Client: A phenylalanine sits on one of my target's helices, with isoleucines and charged side chains nearby. The protein is the acetolactate synthase small subunit from Buchnera aphidicola subsp. Baizongia pistaciae, and my binder is a 64-residue minibinder.

Target sequence: MKHRILSILLENESGALSRVVGLFSQRGYNIESITVAPTEDLSISKITIQTFGDKKVIEQIGKQLHKLIDVLKVTEIEDEEHFKREIMLIKINNTYDQYRKVQDITNAFRGYIISATSNISIIQLSGTNKNLDTYIEIMKKLTNIIEISRSGIISIYKN

Starting binder: SKEMDYLNRRWVKALYELVYRGAMDDLRKYALAFMDAFEDGDEEEMRRVVDYLEKKYGIKFKEN

Computed backbone of the complex, before any changes:
């Protein structure tokens, strides 16, 4: 049992996304995250679903998805074949004695402070799930995190 | 891989120590190197970075 990612190419028809999500819901499959956006072909969207299961479960999900009329292709994402990225917005309390460290750490993770008041900073960060998780761990030790908003994973084939 | 996960846990401990000590030059230099190595699956570079920082700052990593 481990975290697994499926990439699904889907025709942009009314109800298509609902049928994909409905399959997961009806069968009790886990959805840890889901992202959807059009591809370069606007008639086709790409769904990225993170789920939890063993290889047998993932193969079963893939077979069931391929039976849906709108589904063009289902691929399990492998680390060696794909780049994976996620964007996060994180809102923190400003602490006077930690301001410089927050700035330096954010820059080291290639992030940006996109908004700041005297009390609150909002930071944008993109990267791998592990990089975002590490950033969160460090920030928890420096300041209060008010809110975290994560997009979910997107992927692209390396070759 | 399990080795990459182990190296990442050592990295997080080292990174916290750099922040605690205010060693921001090393933080800036090695954060990019480690993150790039992690994404590339370059376990040798990941290990080089954590070994160096652990030696330089006297960090003793323990699994809980």
């Amino acid at each position: 049992m481990k975290h697994r990612i499926l990439s699904i190419l889907l025709e942009n028809e009314s109800g298509a996304l609902s049928r994909v999500v409905g399959l997961f819901s009806q069968r009790g499959y886990n959805i840890e995250s889901i992202t959807v956006a059009p591809t370069e072909d606007l008639s086709i969207s790409k769904i990225t679903i993170q789920t939890f299961g063993d290889k047998k479960v993932i193969e079963q999900i893939g077979k069931q998805l391929h039976k849906l009329i709108d589904v063009l292709k289902v691929t399990e994402i492998e680390d060696e074949e794909h780049f994976k990225r996620e964007i996060m917005l994180i809102k923190i309390n400003n602490t006077y004695d930690q301001y410089r460290k927050v700035q330096d750490i954010t820059n080291a993770f290639r992030g940006y402070i996109i908004s700041a008041t005297s009390n609150i900073s909002i930071i944008q960060l993109s990267g791998t799930n592990k990089n975002l998780d590490t950033y969160i761990e460090i920030m928890k030790k420096l300041t209060n995190i008010i809110e975290i908003s994560r997009s979910g994973i997107i992927s692209i084939y390396k070759n | 891989s399990k080795e990459m996960d182990y190296l990442n846990r050592r990295w997080v401990k080292a990174l916290y120590e750099l922040v605690y000590r205010g060693a921001m030059d090393d933080l800036r230099k090695y954060a990019l190197a480690f993150m790039d190595a992690f994404e590339d699956g370059d376990e040798e570079e990941m290990r080089r970075v954590v070994d160096y920082l652990e030696k330089k700052y006297g960090i003793k990593f323990k699994e809980n």

Consultant: That residue is the target's Phe109. All structures here are modelled, and the binding effects are predicted from them rather than measured. Each trial is made from the best design so far, the parent, and compared with it.

Client: Can you tell me whether L15F/L32D improves or worsens binding?

Consultant: It is predicted to worsen it. The binder gains an aromatic ring on helix 1 and trades a leucine for an acid on helix 2. Neither design settles into a reliable pose, so contacts cannot explain the loss.

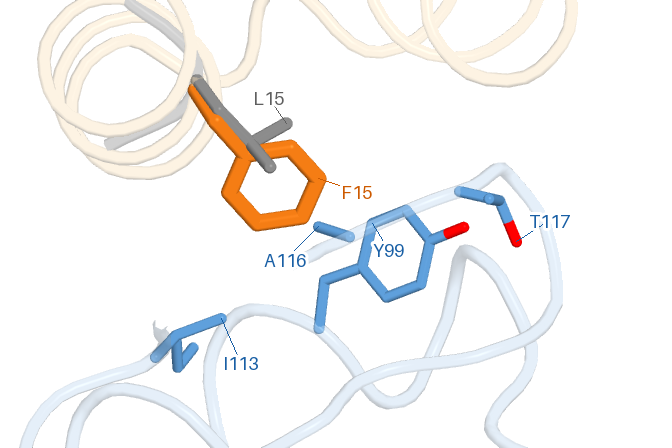
L15F near target Tyr99, Ile113 and Ala116, with the old binder laid onto the new pose, the old side chain gray, the new one orange and target residues blue. Only one of the repeated predictions is pictured each time, with dashes for its possible hydrogen bonds; some don't hold up in repeat predictions, and the text doesn't count them.

Client: Is binding gained or reduced with E39Y?

Consultant: Reduced, by prediction. A glutamate on binder helix 2 becomes a bulky, uncharged tyrosine. The placement of both designs is too uncertain to say which interactions change.

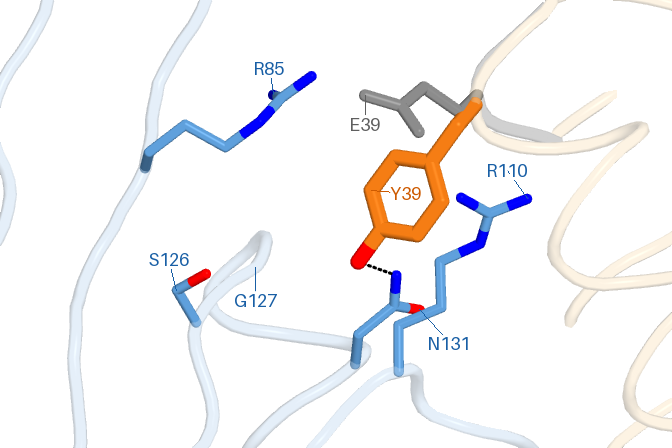
E39Y near target Arg85, Arg110 and Asn131, with the old binder laid onto the new pose.

Client: Is L15I/A31V predicted to strengthen or weaken binding?

Consultant: Neither; predicted binding stays about the same. Each of the first two helices receives a hydrophobic side chain that branches close to the backbone. There is still no dependable pose, and the starting design remains the parent.

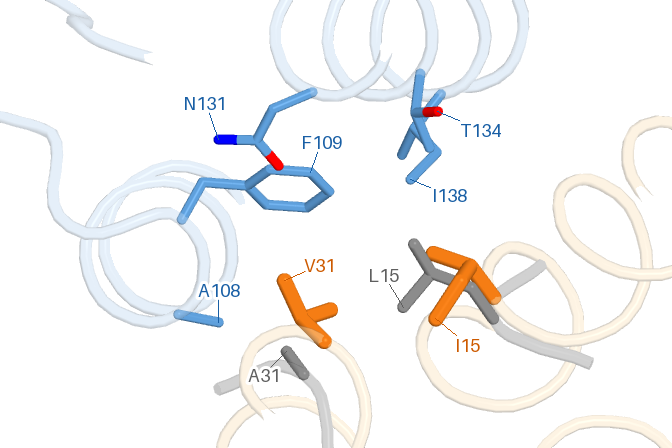
L15I/A31V with target Ala108, Phe109, Thr134 and Ile138.

Client: Can F38G be regarded as beneficial for engaging the target?

Consultant: Yes, it is predicted to be beneficial, and it becomes the parent. With the ring removed from helix 2, the binder takes up an interpretable pose, although its Gly38 makes no consistent contact with the target. The phenylalanine may have hindered a good fit, but that is an inference.

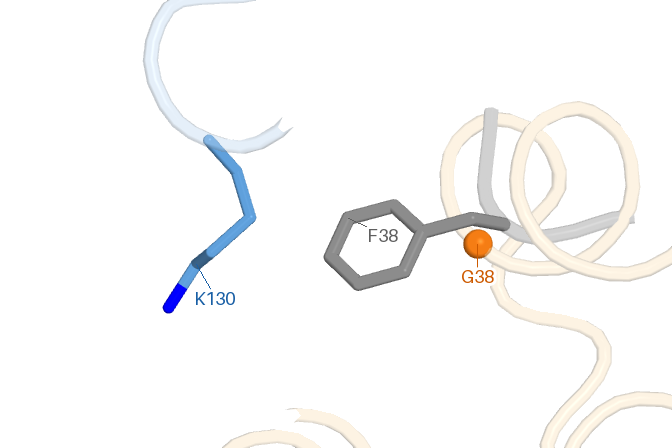
F38G beside target Lys130.

Client: Is Y16E/Y20E/G38F likely to make the binder stickier?

Consultant: No, it is expected to be less sticky. Binder Glu16 lies against target Ile138 and Lys141, as the tyrosine did, but brings a negative charge close to target Glu137. Binder Glu20 only grazes target Lys101, and the restored Phe38 rests on target Lys130. Charge repulsion and the returning ring are both plausible costs, and this trial cannot separate them.

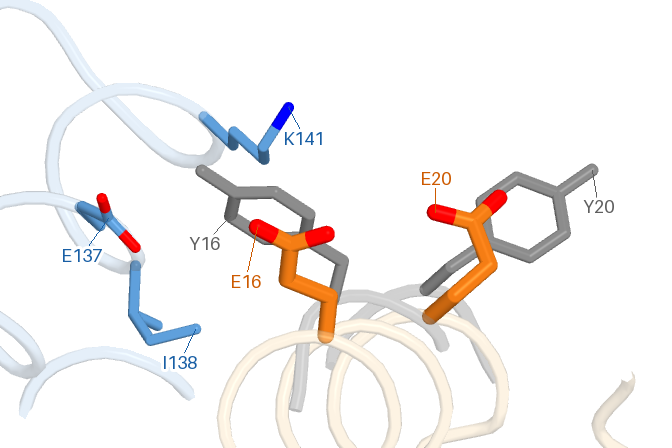
Y16E/Y20E with target Glu137, Ile138 and Lys141.

Client: Does W11F/Y16S/M24D reduce the binder's affinity?

Consultant: Yes, it reduces the predicted affinity. The binder's small Ser16 scarcely reaches target Ile138 and Lys141. Where binder Met24 lay against target Asp104, Asp24 sets acid beside acid, though it also forms a salt bridge with target Arg100. Either ring at binder position 11 just brushes target Thr134. Lost packing and repulsion may outweigh the gains, which include new hydrogen bonds elsewhere.

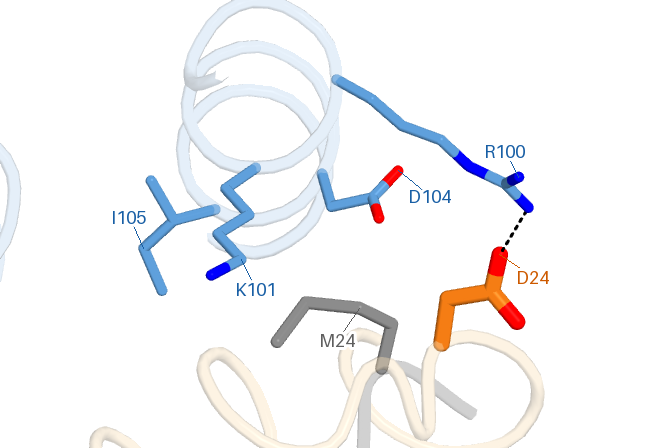
M24D with target Arg100, Lys101, Asp104 and Ile105.

Client: Does N8W/V12K/R28Y improve or worsen binding?

Consultant: It worsens it in the model. Binder Trp8 keeps the contact with target Lys130, and Lys12 adds a salt bridge to target Glu137. Binder Tyr28 hydrogen-bonds to target Asp104 and lies along Asn107 and Ala108, where the arginine made only a glancing contact. The interface looks richer, so the contacts do not explain the decline.

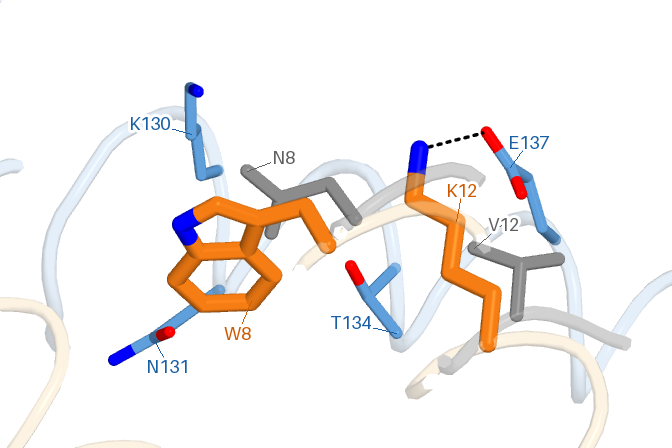
N8W/V12K with target Lys130, Asn131, Thr134 and Glu137.

Client: Is binding gained or reduced with A31M?

Consultant: Greatly reduced, according to the prediction. Binder Ala31, on helix 2, lightly touches target Ala108, and with methionine there the binder loses its defined pose. Two facing alanines suggest a close approach with too little room for a long side chain.

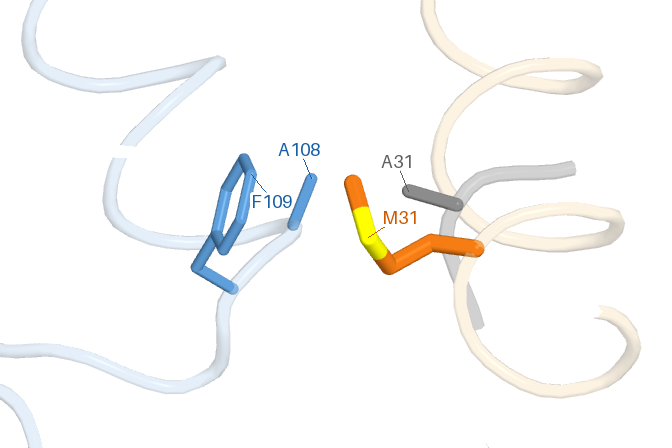
A31M with target Ala108 and Phe109.

Client: Is L15M predicted to strengthen or weaken binding?

Consultant: Predicted to weaken it severely. In the parent, binder Leu15 nestles against target Phe109 and Ile138, whereas the methionine variant cannot be placed reliably. Both side chains are hydrophobic and similar in size, so this patch probably depends on shape, with branched leucine fitting better than a flexible, unbranched chain.

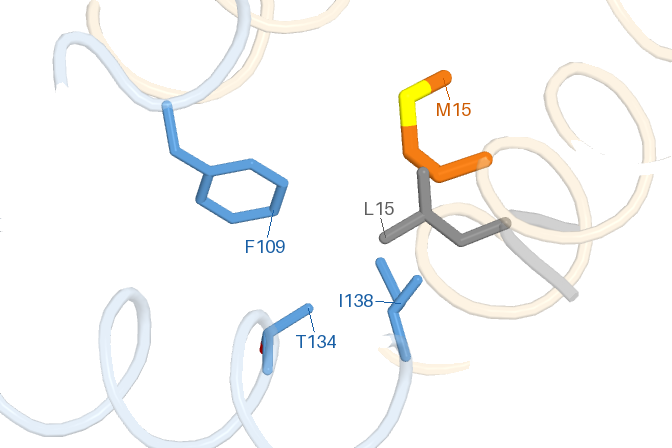
L15M with target Phe109, Thr134 and Ile138.

Client: Can Y16L/L32P be regarded as beneficial?

Consultant: Yes, the predicted benefit is large, and both mutations enter the parent. Binder Leu16 keeps the tyrosine's contacts with target Ile138 and Lys141. On helix 2, Leu32 leaned on target Arg110, while Pro32 only skims that residue and Ala108. Smaller side chains may let the helices seat better, though proline usually strains a helix. The contacts show no clear cause, and neither mutation can take the credit alone.

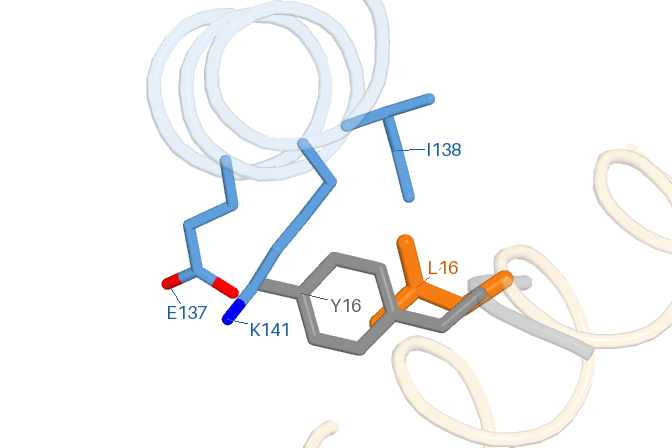
Y16L with target Glu137, Ile138 and Lys141.

Client: Is N8H/R28K/G38Q likely to make the binder stickier?

Consultant: Yes, it is predicted to be stickier, and it becomes the parent. Binder Lys28 forms a salt bridge with target Asp104, where the arginine merely brushed Ala108. Binder His8 stays against target Lys130, Gln38 just reaches target Lys130 and Asn131, and Leu27 loses its contact with target Ala108. The new charge pair is an attractive explanation, but it is not isolated.

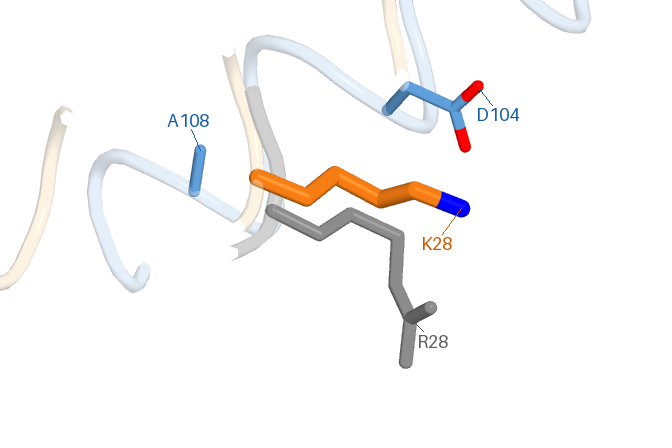
R28K with target Asp104 and Ala108.

Client: Does E39M reduce affinity?

Consultant: Yes, the computed affinity drops slightly. Binder Glu39 lies against target Phe83 and pairs with Arg85, while methionine gives up both to touch target Thr128. The salt bridge from binder Lys28 to target Asp104 also disappears. Together with the earlier tyrosine result, this suggests that an acid suits position 39.

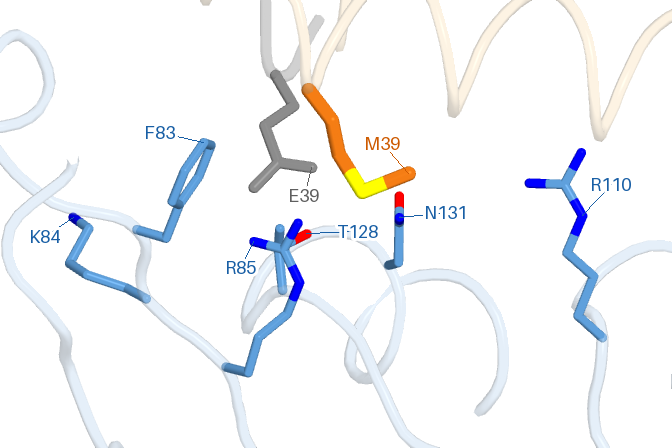
E39M with target Phe83, Arg85, Arg110 and Thr128.

Client: Can you tell me whether L15T/V19E/K28Y improves or worsens binding?

Consultant: It worsens predicted binding sharply. Binder Thr15 touches target Thr134 and Ile138 but no longer Phe109. Binder Glu19 gains a salt bridge to target Lys101 while losing the valine's packing against Ile105. Binder Tyr28 exchanges the salt bridge to target Asp104 for contact with Asn107 and Ala108. Putting polar groups on the hydrophobic centre is probably costly, although any of the mutations could contribute.

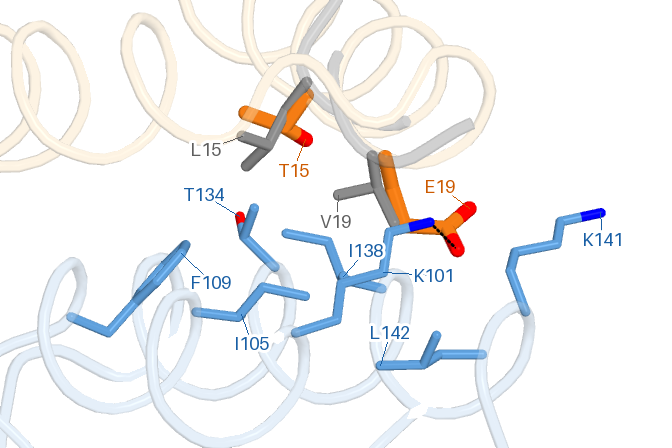
L15T/V19E with target Lys101, Ile105, Phe109 and Ile138.

Client: Is binding gained or reduced with W11Y?

Consultant: Slightly gained in the prediction, so Tyr11 joins the parent. On helix 1, the tryptophan grazed target Thr134, and the tyrosine lightly touches Phe109 as well. Binder Val12 also comes to rest on target Thr134, so the smaller ring may let this part of the helix settle a little better.

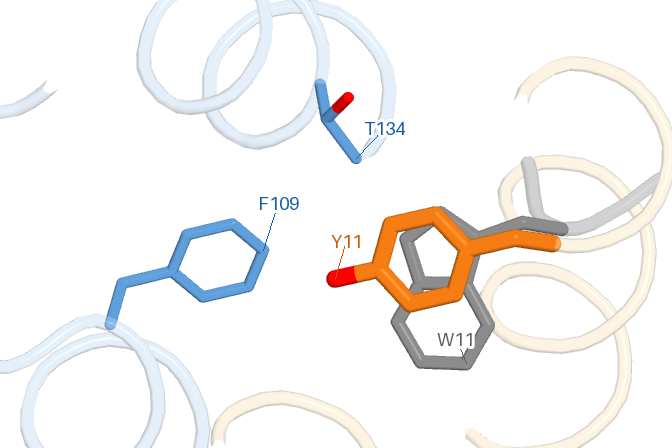
W11Y with target Phe109 and Thr134.

Client: Is Q38E/E63D predicted to strengthen or weaken binding?

Consultant: Neither; predicted binding is about the same, and the parent stays. Binder Glu38 turns a faint contact with target Lys130 into a salt bridge, while position 63, in a binder loop, has no lasting target contact either way. An exposed charge pair can bring little net benefit, because water already solvates both partners well.

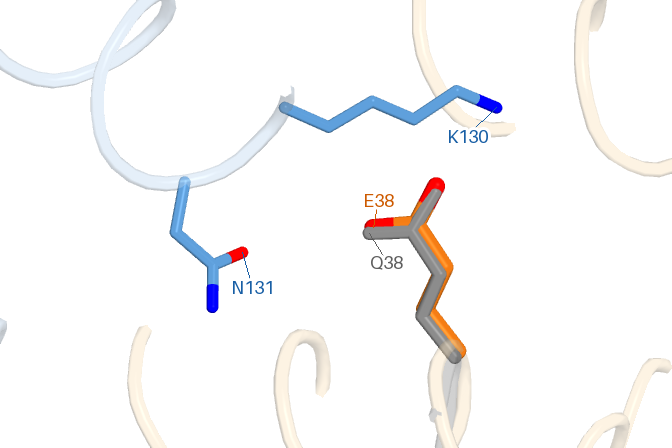
Q38E with target Lys130 and Asn131.

Client: Can H8N be regarded as beneficial?

Consultant: No, it is predicted to be inconsequential, so His8 is kept. The binder's histidine lies against target Lys130 and hydrogen-bonds to Thr134, whereas asparagine only skims Thr134. Those contacts seem dispensable, which hints that the earlier gain from N8H/R28K/G38Q owed more to the other mutations.

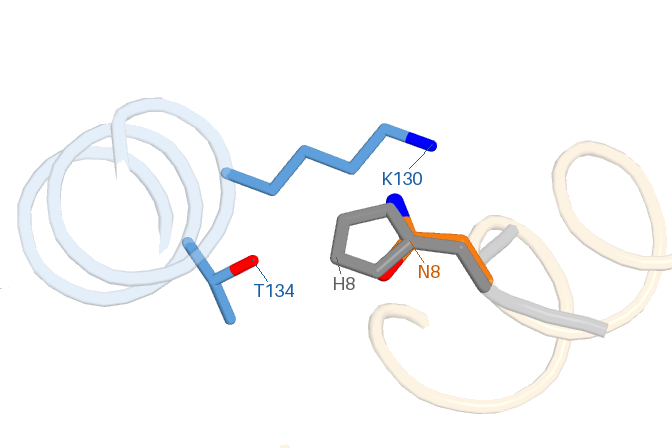
H8N with target Lys130 and Thr134.

Client: Is V50L likely to make the binder stickier?

Consultant: No, binding is expected to be unchanged, and the mutation is not carried forward. Position 50 is on binder helix 3, and neither valine nor the slightly larger leucine makes a consistent contact with the target.

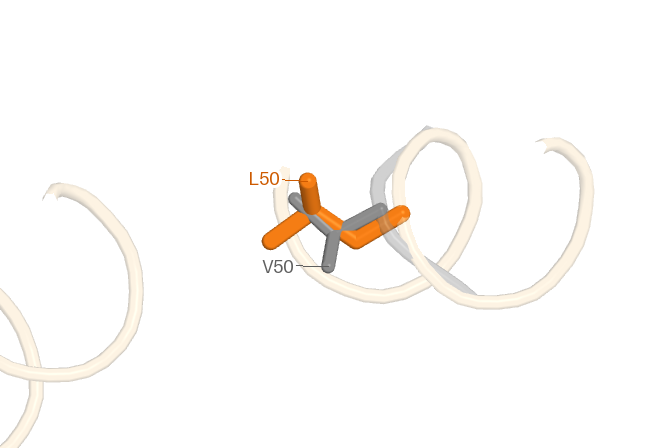
V50L, with no target residue close enough to be drawn.

Client: Does D5Q/D36Q reduce affinity?

Consultant: Yes, it reduces the modelled affinity. Binder Asp5 on helix 1 pairs with target Lys130, and Asp36 on helix 2 pairs with target Arg110. The neutral glutamines hold neither partner, and binder Pro32 loses its packing against target Ala108. At least one of these acids appears to matter, though the trial cannot say which.

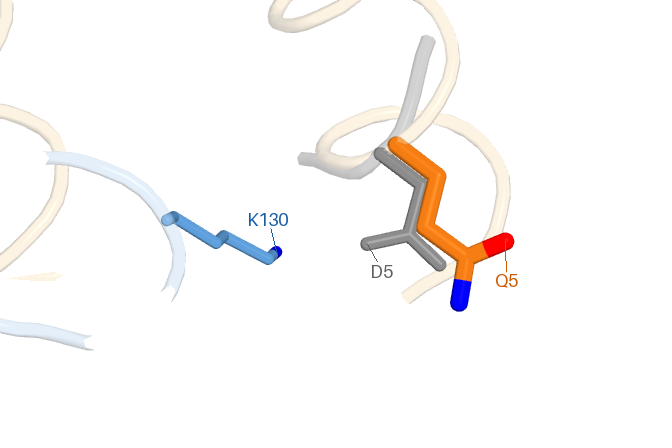
D5Q beside target Lys130.

Client: Does M35H improve or worsen binding?

Consultant: It is predicted to worsen it. On helix 2, histidine meets target Phe109 and Asn131, just as methionine does. Elsewhere, binder Val19 gains contact with target Leu142, and Leu16 loses target Lys141. With the same partners at position 35, the cause is unclear, but a rigid, polar ring may suit Phe109 less well than a pliable hydrophobic chain.

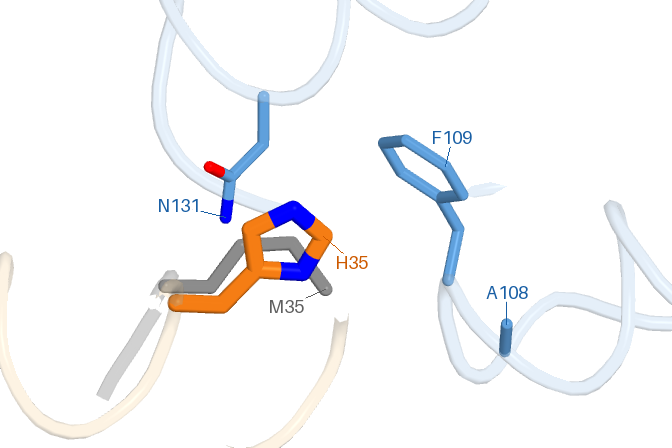
M35H with target Ala108, Phe109 and Asn131.

Client: Which design comes out best overall?

Consultant: The one carrying N8H/W11Y/Y16L/R28K/L32P/F38Q relative to the start. Its predicted binding is far better than the starting design's, and its interface is modelled with confidence.

Final binder: SKEMDYLHRRYVKALLELVYRGAMDDLKKYAPAFMDAQEDGDEEEMRRVVDYLEKKYGIKFKEN

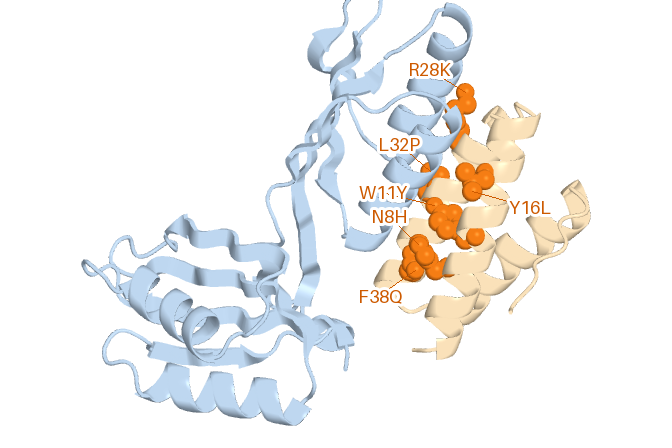
The whole final complex, with the target pale blue, the binder pale orange and the side chains that differ from the start as orange spheres.

Client: What does this target want from a binder?

Consultant: The predictions favor two helices that lay hydrophobic side chains across target Ile105, Phe109 and Ile138. Binder Leu15 spans Phe109 and Ile138, and even methionine is a poor substitute for it. Around it, binder Met35 meets target Phe109, Leu16 meets target Ile138 and Lys141, and Val19 and Leu27 cover target Ile105. Facing target Ala108, the best design has the compact Ala31 and Pro32, although the proline's benefit is seen only together with Leu16.

Around that centre, they favor complementary charges: binder Asp5 with target Lys130, Lys28 with target Asp104, Asp36 with target Arg110, and Glu39 with target Arg85. Binder positions 8, 50 and 63 tolerate the modest changes tried, and position 11 slightly prefers tyrosine to tryptophan.

On the binder, they disfavor a long side chain at position 31 and phenylalanine at 38. With less certainty, since these mutations came in combinations, they also disfavor polar residues at 15 and 19, and acids at 16 and 24, which face target Glu137 and Asp104. Extra salt bridges and hydrogen bonds do not reliably improve predicted binding, so the fit of the hydrophobic centre is the first thing to preserve.